Q: The target is a dirigent protein from Oryza (rice), possibly one domain of it, with this sequence: MAYYAIAPLMCVLPLIQNELCMHLFLHQAWGGPTKNQYAVVIPPDSPNGFGGTAANDWVITDGLDASRSNTVGRGQGFTINNSLSKFSFYTSFNLVFENGRFNGSTLQITGVLPQSANGEWSITGGTGELALARGIAKFKAVQMSSLSNVYELTLHAYYSPMDSCGNPVATCGESWKVGTTQDGITV
The binder is a 63-residue minibinder that starts as: MSRKEETEELFEEKQKLKWKFMAFDATNPNGGTPETDEEYDELARQMDEAGLKSLALSAALES

The predicted pose of the binder on its target:
């Protein structure tokens, strides 16, 4: 068991947390000129396609029509068929922000790609301004064609201010101030 | 079978066709022969049919 409670101070979660709420569109294409999902492992004769793997570099925009919207970032990672008993997938990717407020930051997103057109993934982390992010990414297929899908992607996450529990090497213990120092106390 | 179950089955059908397409595309790097074009076209037609039906049923259920 970690001695987090024994440290002189745990990094008390600040009474004020940064909240991320975004409504985005994820563009997945497995063919045509905008192809961004590639099969990289094709196992022969496995149950339900077990082990089939694709690499992804999905485009993420702020509007449904990519040609009339801004690219916010990319979903870069992989998708693997990982169930022996069902046609089911695991995906893990970085949402790499390339525009806007969080440019240069990332979110780590992972979860089940079920046989349903909608579901949710876990936001398990973040980098840059989005450090220590935790949350949910809900997805819903809103366009489908022979070469592409577009998913509505709703992000809801909480993340820490960069300066409240800073450097991971510096412990969250005695050397850190609680979040209220950022809120009404000049730092 | 309920409408919700039918919607999910159509989506799964489309996704299975998608993976068949991706596997075929990855193993046919010189695609674009008359024979391969026909196979791509048939897979695309089947995907379009299943996907459009799935979206239409999903939209009806939500409204």
């Amino acid at each position: 068991m970690a001695y987090y409670a024994i440290a002189p101070l745990m990094c008390v979660l600040p009474l004020i947390q940064n909240e991320l709420c975004m409504h985005l569109f994820l563009h997945q294409a497995w063919g045509g000129p905008t192809k961004n999902q590639y099969a990289v492992v094709i196992p022969p004769d496995s149950p339900n396609g077990f082990g089939g793997t694709a690499a992804n570099d999905w485009v993420i925009t702020d509007g449904l029509d990519a040609s009339r919207s801004n690219t916010v970032g990319r979903g870069q990672g992989f998708t693997i068929n990982n169930s022996l008993s069902k046609f089911s997938f695991y995906t893990s990717f970085n949402l790499v922000f390339e525009n806007g407020r969080f440019n240069g930051s990332t979110l780590q997103i992972t979860g089940v790609l079920p046989q349903s057109a909608n579901g949710e993934w876990s936001i398990t982390g973040g980098t840059g301004e989005l450090a220590l992010a935790r949350g949910i990414a809900k997805f819903k297929a809103v366009q489908m064609s022979s070469l592409s899908n577009v998913y509505e992607l709703t992000l809801h996450a909480y993340y820490s201010p960069m300066d409240s529990c800073g450097n991971p090497v510096a412990t969250c213990g005695e050397s850190w101030k609680v979040g209220t120092t950022q809120d009404g106390i000049t730092v | 079978m309920s409408r919700k179950e039918e919607t999910e089955e159509l989506f799964e059908e489309k996704q299975k066709l998608k993976w068949k397409f991706m596997a075929f595309d990855a193993t046919n790097p010189n695609g674009g022969t008359p024979e391969t074009d026909e196979e791509y076209d048939e897979l695309a037609r089947q995907m379009d049919e299943a996907g459009l039906k799935s979206l239409a049923l999903s939209a009806a259920l939500e409204s």
Where does it sit?

A: It lies across a patch of target strands and the loops beside them. Helix 1 of the binder does most of the work. Its W19 reaches target residues G52, T53, A54, F87 and F89, its M22 covers W30, Q37, Y38 and A39, and its F11 rests on Q115, S116, A117 and M144. Helix 2 adds L55, against the target's V142, Q143 and M144. Salt bridges join binder D25 to target K35 and binder E62 to target K140. Structures and binding effects here all come from a prediction model; they are plausible estimates, and nothing has been measured.

Q: Take E12Q/G51A first. What do those residues do, and what does the mutant change?

A: E12, on helix 1, packs against target Q115; G51, on helix 2, only grazes M144. Predicted binding is essentially unchanged, so the starting design remains the running best. Q12 adds an H-bond to Q115 and A51 packs on M144, but Q15 loses its H-bond to target N149. The small gains and the loss may offset each other.

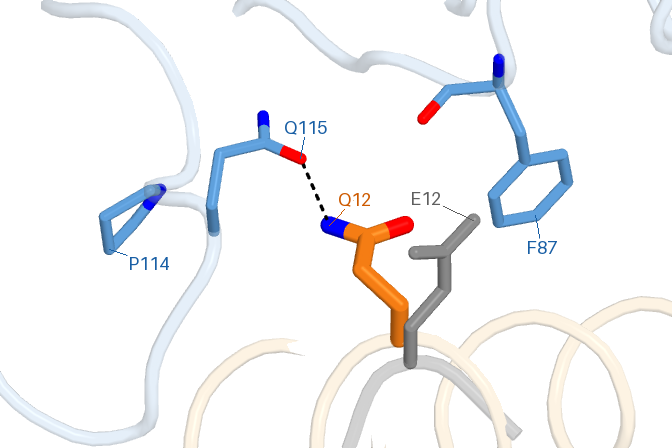
Binder edit E12Q near target residues F87, P114 and Q115, with the old side chain gray, the new one orange and the target blue. The close-ups each come from a single predicted structure, whose polar contacts are dashed; some don't hold up in repeat predictions, and the text doesn't count them.

Q: And F11V/K18E, which trims an aromatic and reverses a charge on helix 1?

A: F11 packs on target Q115, S116, A117 and M144. K18 H-bonds to Q28 and Q37 and lies on W30. This mutant is about as good a predicted binder as the running best, which stays in place. V11 keeps only Q115 and S116, as its smaller size would suggest. E18 gives up both glutamines but stays on W30 and H-bonds to N149. Those replacement contacts may be why the swap costs so little.

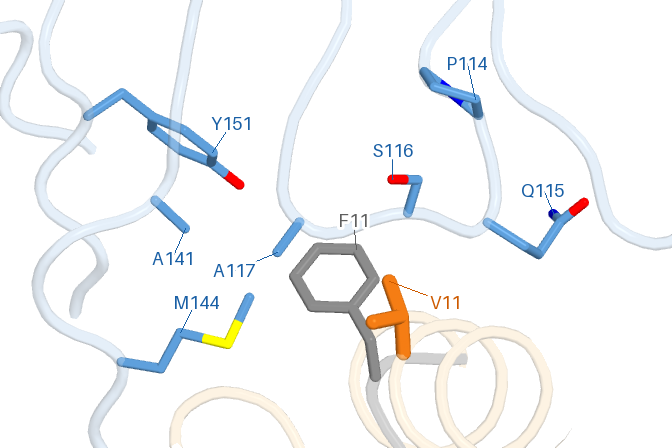
Binder edit F11V near target residues P114, Q115, S116, A117, A141, M144 and Y151.

Q: What about M22Q/D25V, further along helix 1?

A: M22 covers target W30, Q37, Y38 and A39, while D25 forms the salt bridge with K35. Predicted binding is reduced, and the mutant is dropped. Q22 holds W30 and H-bonds to Q37 but leaves Y38 and A39; V25 hardly meets K35. An uncharged valine cannot form a salt bridge, which probably contributes, though the pair doesn't show which edit matters more.

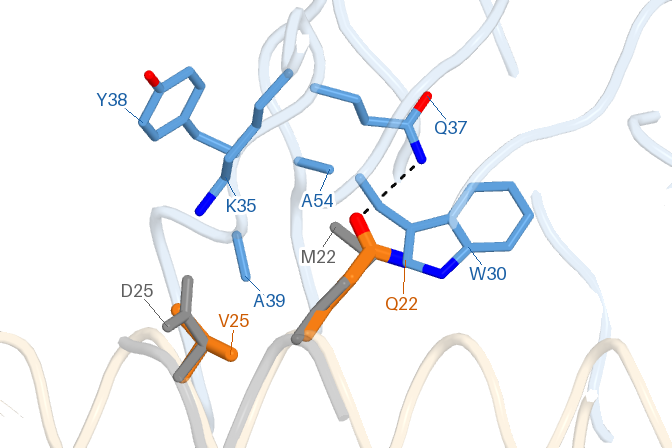
Binder edits M22Q and D25V near target residues W30, K35, Q37, Y38, A39 and A54.

Q: Does Q15M/D48E fare differently? One edit swaps a polar side chain for a greasy one, the other lengthens an acid.

A: Q15, on helix 1, H-bonds to target N149. D48, on helix 2, packs on S146 and H-bonds to its backbone. Predicted binding is roughly unchanged, and the running best stands. M15 makes only glancing contact with F87, N149 and Y151, and E48 keeps the packing but not the H-bond. Neither lost H-bond seems to be vital, at least in this pairing.

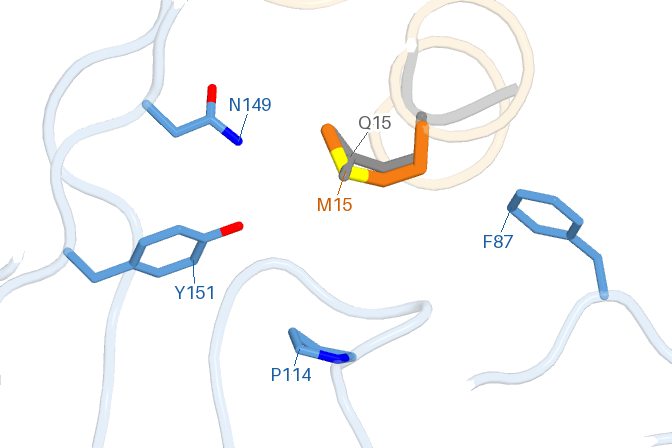
Binder edit Q15M near target residues F87, P114, N149 and Y151.

Q: W19 looks central. What happens with W19Y/D48H?

A: W19 spans target G52, T53, A54, F87 and F89, and D48 has the S146 contacts just described. The mutant ranks level with the running best as a predicted binder and isn't carried forward. Y19 stays on F87 and F89, leaves the G52 to A54 stretch, and both packs on and H-bonds to Q115. H48 still packs on S146. Tyrosine is also aromatic, which may be why it can stand in beside the two phenylalanines.

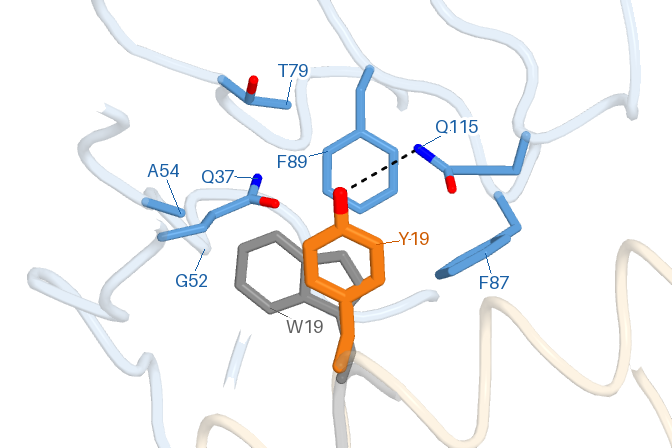
Binder edit W19Y near target residues Q37, G52, A54, T79, F87, F89 and Q115.

Q: Now D25F/D48G, which touches both acids?

A: D25 holds the salt bridge to target K35, and D48 the packing and backbone H-bond at S146. This one is a poorer predicted binder, so the running best is kept. F25 hardly touches K35, and G48, with no side chain, only brushes S145 and S146. Losing the charge pair is a likely part of the cost, since phenylalanine carries no charge, but the glycine may share the blame.

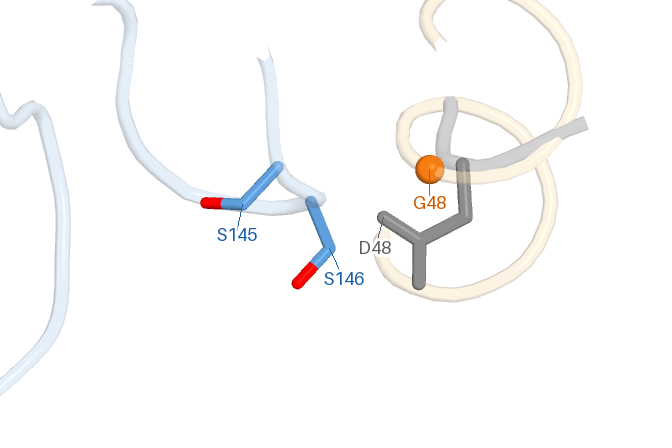
Binder edit D48G near target residues S145 and S146.

Q: Next, K14H/T27R. What is there to lose?

A: K14, on helix 1, packs on target W30 and M144, H-bonds to the backbone of S145 and also H-bonds to N149. T27, near the end of that helix, only skims I42. Predicted binding is improved, and both edits enter the running best. H14 keeps everything except the N149 H-bond, and R27 settles on no lasting partner. The contacts don't account for the gain. An aromatic ring beside W30 may suit the spot, but no mutant separates the two edits.

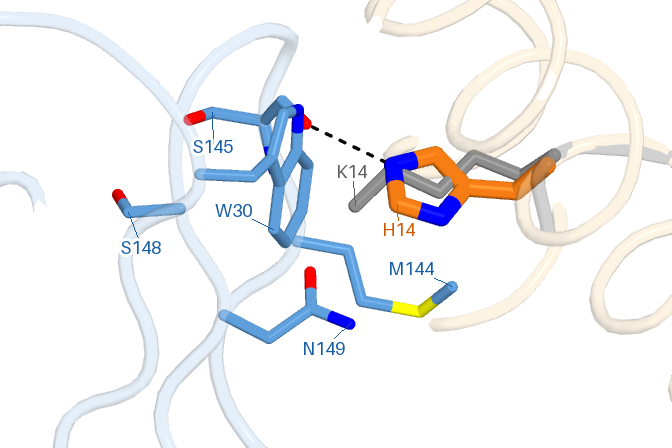
Binder edit K14H near target residues W30, M144, S145, S148 and N149.

Q: On that background, how does Q15F/K18R do?

A: In the running best, Q15 only lightly meets target F87, N149 and Y151, while K18 still H-bonds to Q28 and Q37 and packs on W30. Predicted binding is reduced, and the mutant is set aside. F15 packs on P114 and Q115, R18 keeps Q28 but not Q37, and H14 loses its H-bond to the S145 backbone. The bulk of phenylalanine may disturb its neighbours, though the arginine can't be ruled out here.

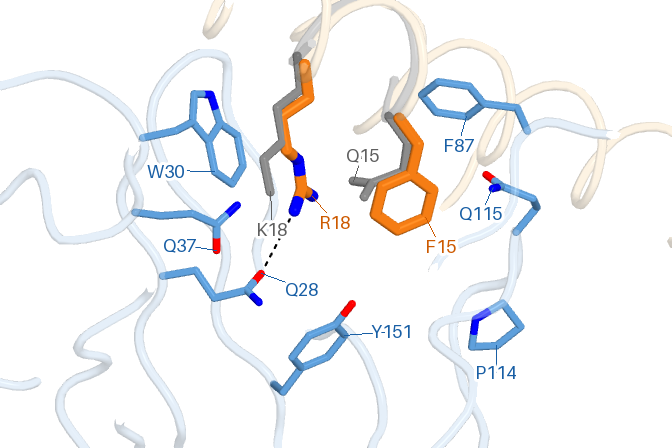
Binder edits Q15F and K18R near target residues Q28, W30, Q37, F87, P114, Q115 and Y151.

Q: And F11Y/L55W, with larger or more polar aromatics on both helices?

A: F11 packs on target Q115, S116, A117 and M144; L55 packs on V142, Q143 and M144. The mutant is a poorer predicted binder, and the running best holds. Y11 keeps all of F11's contacts and adds an H-bond to Y151, whereas W55 retains only V142. That points towards the tryptophan, perhaps too large for the space, without proving it.

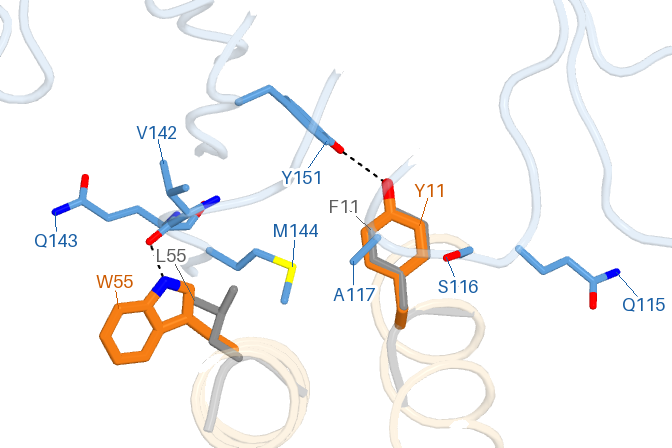
Binder edits F11Y and L55W near target residues Q115, S116, A117, V142, Q143, M144 and Y151.

Q: What if position 55 becomes acidic, as in E12D/L55E?

A: E12 packs on target Q115, and L55 has the same three partners as before. Predicted binding drops, and neither edit is kept. Yet D12 gains an H-bond to Q115, and E55 keeps all three partners and adds an H-bond to the M144 backbone. The contact list doesn't explain the drop. One possibility is that a charge is costly where leucine sat against V142 and M144.

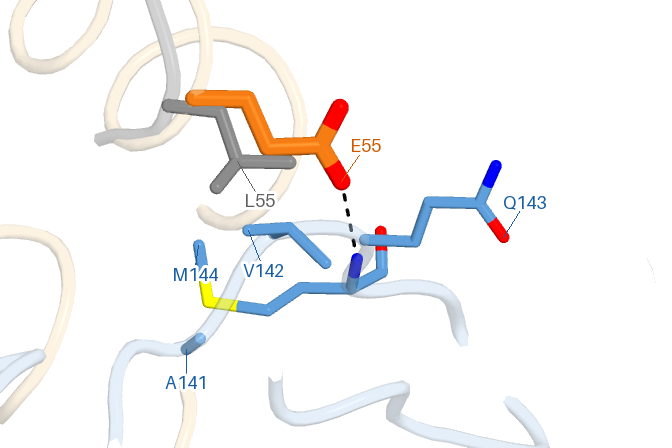
Binder edit L55E near target residues A141, V142, Q143 and M144.

Q: E8M/G51Y puts a big side chain one turn before L55. Does that help?

A: E8, on helix 1, lightly touches target Q115 and S116, and G51 lightly touches M144. The result is a poorer predicted binder, so the running best is unaltered. Y51 packs on Q143 and M144 and H-bonds to the M144 backbone, but L55 loses V142, Q143 and M144. The bulky tyrosine probably displaces the leucine; M8, still with only a faint contact, is a less obvious cause.

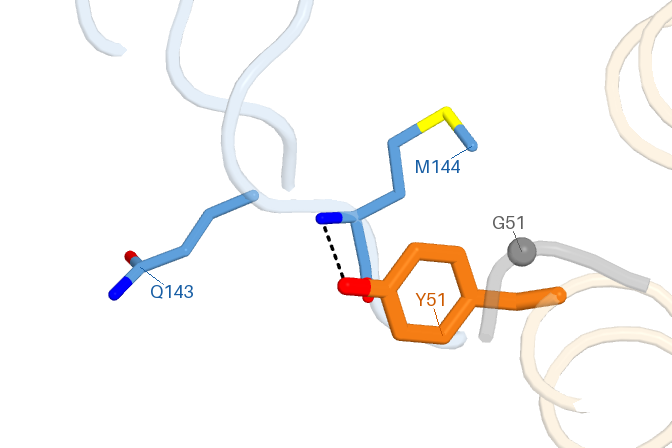
Binder edit G51Y near target residues Q143 and M144.

Q: And S54P/L55I?

A: S54 just reaches target M144, while L55 packs on V142, Q143 and M144. Predicted binding is reduced again, and the mutant goes no further. Neither P54 nor I55 keeps a lasting contact. Proline fits poorly within a helix, so it may shift this stretch, but the isoleucine could also contribute.

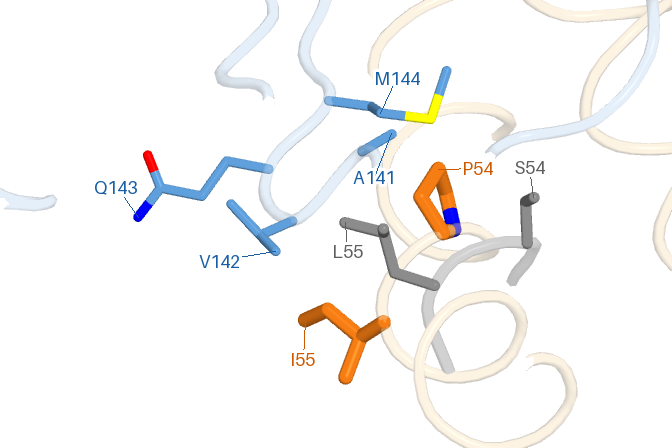
Binder edits S54P and L55I near target residues A141, V142, Q143 and M144.

Q: K18R comes back, this time as K18R/M47L. What now?

A: K18 H-bonds to target Q28 and Q37 and packs on W30; M47, on helix 2, packs on S146. This mutant is a better predicted binder and becomes the running best. R18 and L47 reproduce the old contacts. Elsewhere W19 gains A39 and I42 but loses A54, M22 gains Y38, and E12 lets go of Q115. The better seating of W19 and M22 may explain the gain, though credit can't be divided between the edits.

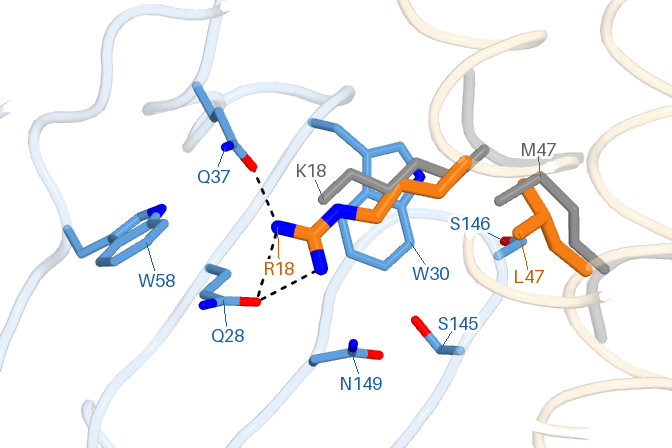
Binder edits K18R and M47L near target residues Q28, W30, Q37, W58, S145, S146 and N149.

Q: What does A23P/S58G do to the two helices?

A: A23, within helix 1, packs on target I42, and S58, on helix 2, barely meets A117. Predicted binding is greatly reduced, and the running best stays. The model can't place this mutant reliably, so no new contacts can be read. Proline tends to break or kink a helix, and helix 1 carries most of the interface, so A23P is the likelier culprit.

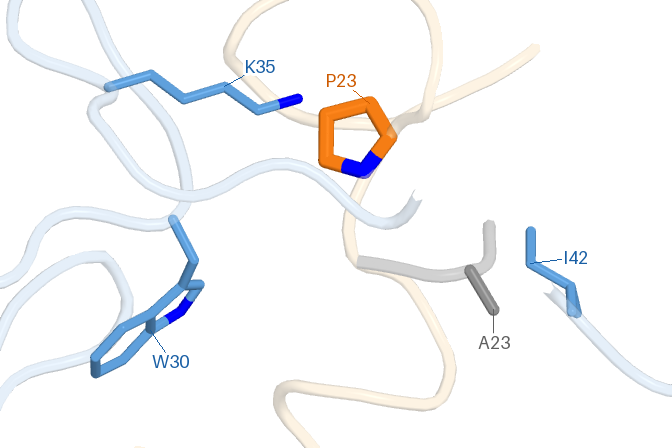
Binder edit A23P, laid onto the earlier design's pose, near target residues W30, K35 and I42.

Q: Finally, K16I/R18S?

A: K16 packs on target F87, and R18 H-bonds to Q28 and Q37 while packing on W30. Predicted binding is about unchanged, so the edits aren't adopted. I16 stays on F87. S18 stays on W30 but, being short, loses both H-bonds, and M22 loses Y38 and A39. Why those losses cost so little isn't clear from the contacts; the isoleucine might compensate.

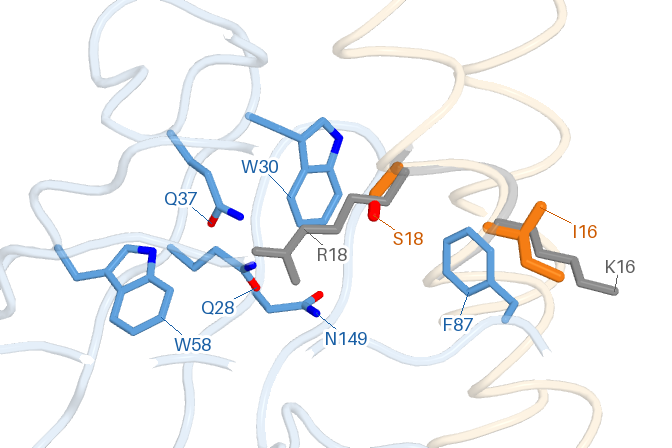
Binder edits R18S and K16I near target residues Q28, W30, Q37, W58, F87 and N149.

Q: So which design ends up on top?

A: The one carrying K14H, T27R, K18R and M47L, which is predicted to bind far better than the start: MSRKEETEELFEEHQKLRWKFMAFDARNPNGGTPETDEEYDELARQLDEAGLKSLALSAALES

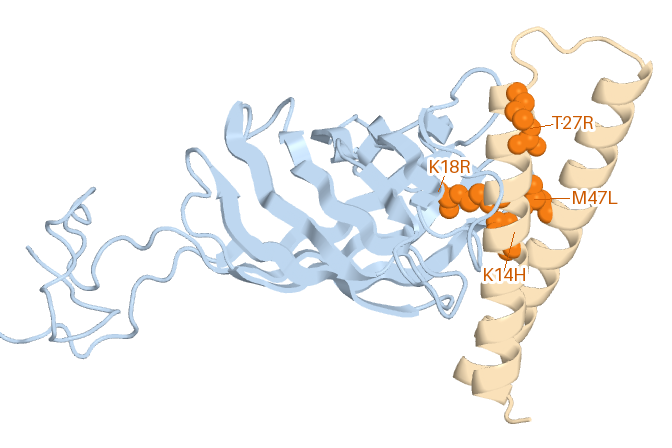
The whole final complex, with the target pale blue, the binder pale orange and the side chains that differ from the start shown as orange spheres.

Q: What, then, does this target want from a binder?

A: The predictions favor an unbroken helix 1 with hydrophobic side chains along it. Position 19 wants an aromatic for target F87 and F89, and either tryptophan or tyrosine serves. Position 22 seems to want methionine over W30, Q37, Y38 and A39, and position 11 a hydrophobic residue near Q115 and S116, where even valine holds up. Position 25 favors an acid facing K35: both uncharged replacements rank worse, though each came with another edit.

On helix 2, leucine at 55 looks best against V142, Q143 and M144. Tryptophan, glutamate and isoleucine all fare worse there, again always in company. Position 51 should stay small, since alanine is tolerated and tyrosine appears to crowd L55.

Other positions are more forgiving. Histidine at 14 and arginine at 18 both belong to the best design, but neither was tested alone, and position 18 also tolerates glutamate or serine in some pairings. Position 15 accepts glutamine or methionine, while phenylalanine is suspect. Above all, the predictions advise against proline inside the helices, and against counting H-bonds as proof of a better binder: several mutants gain one and still rank lower.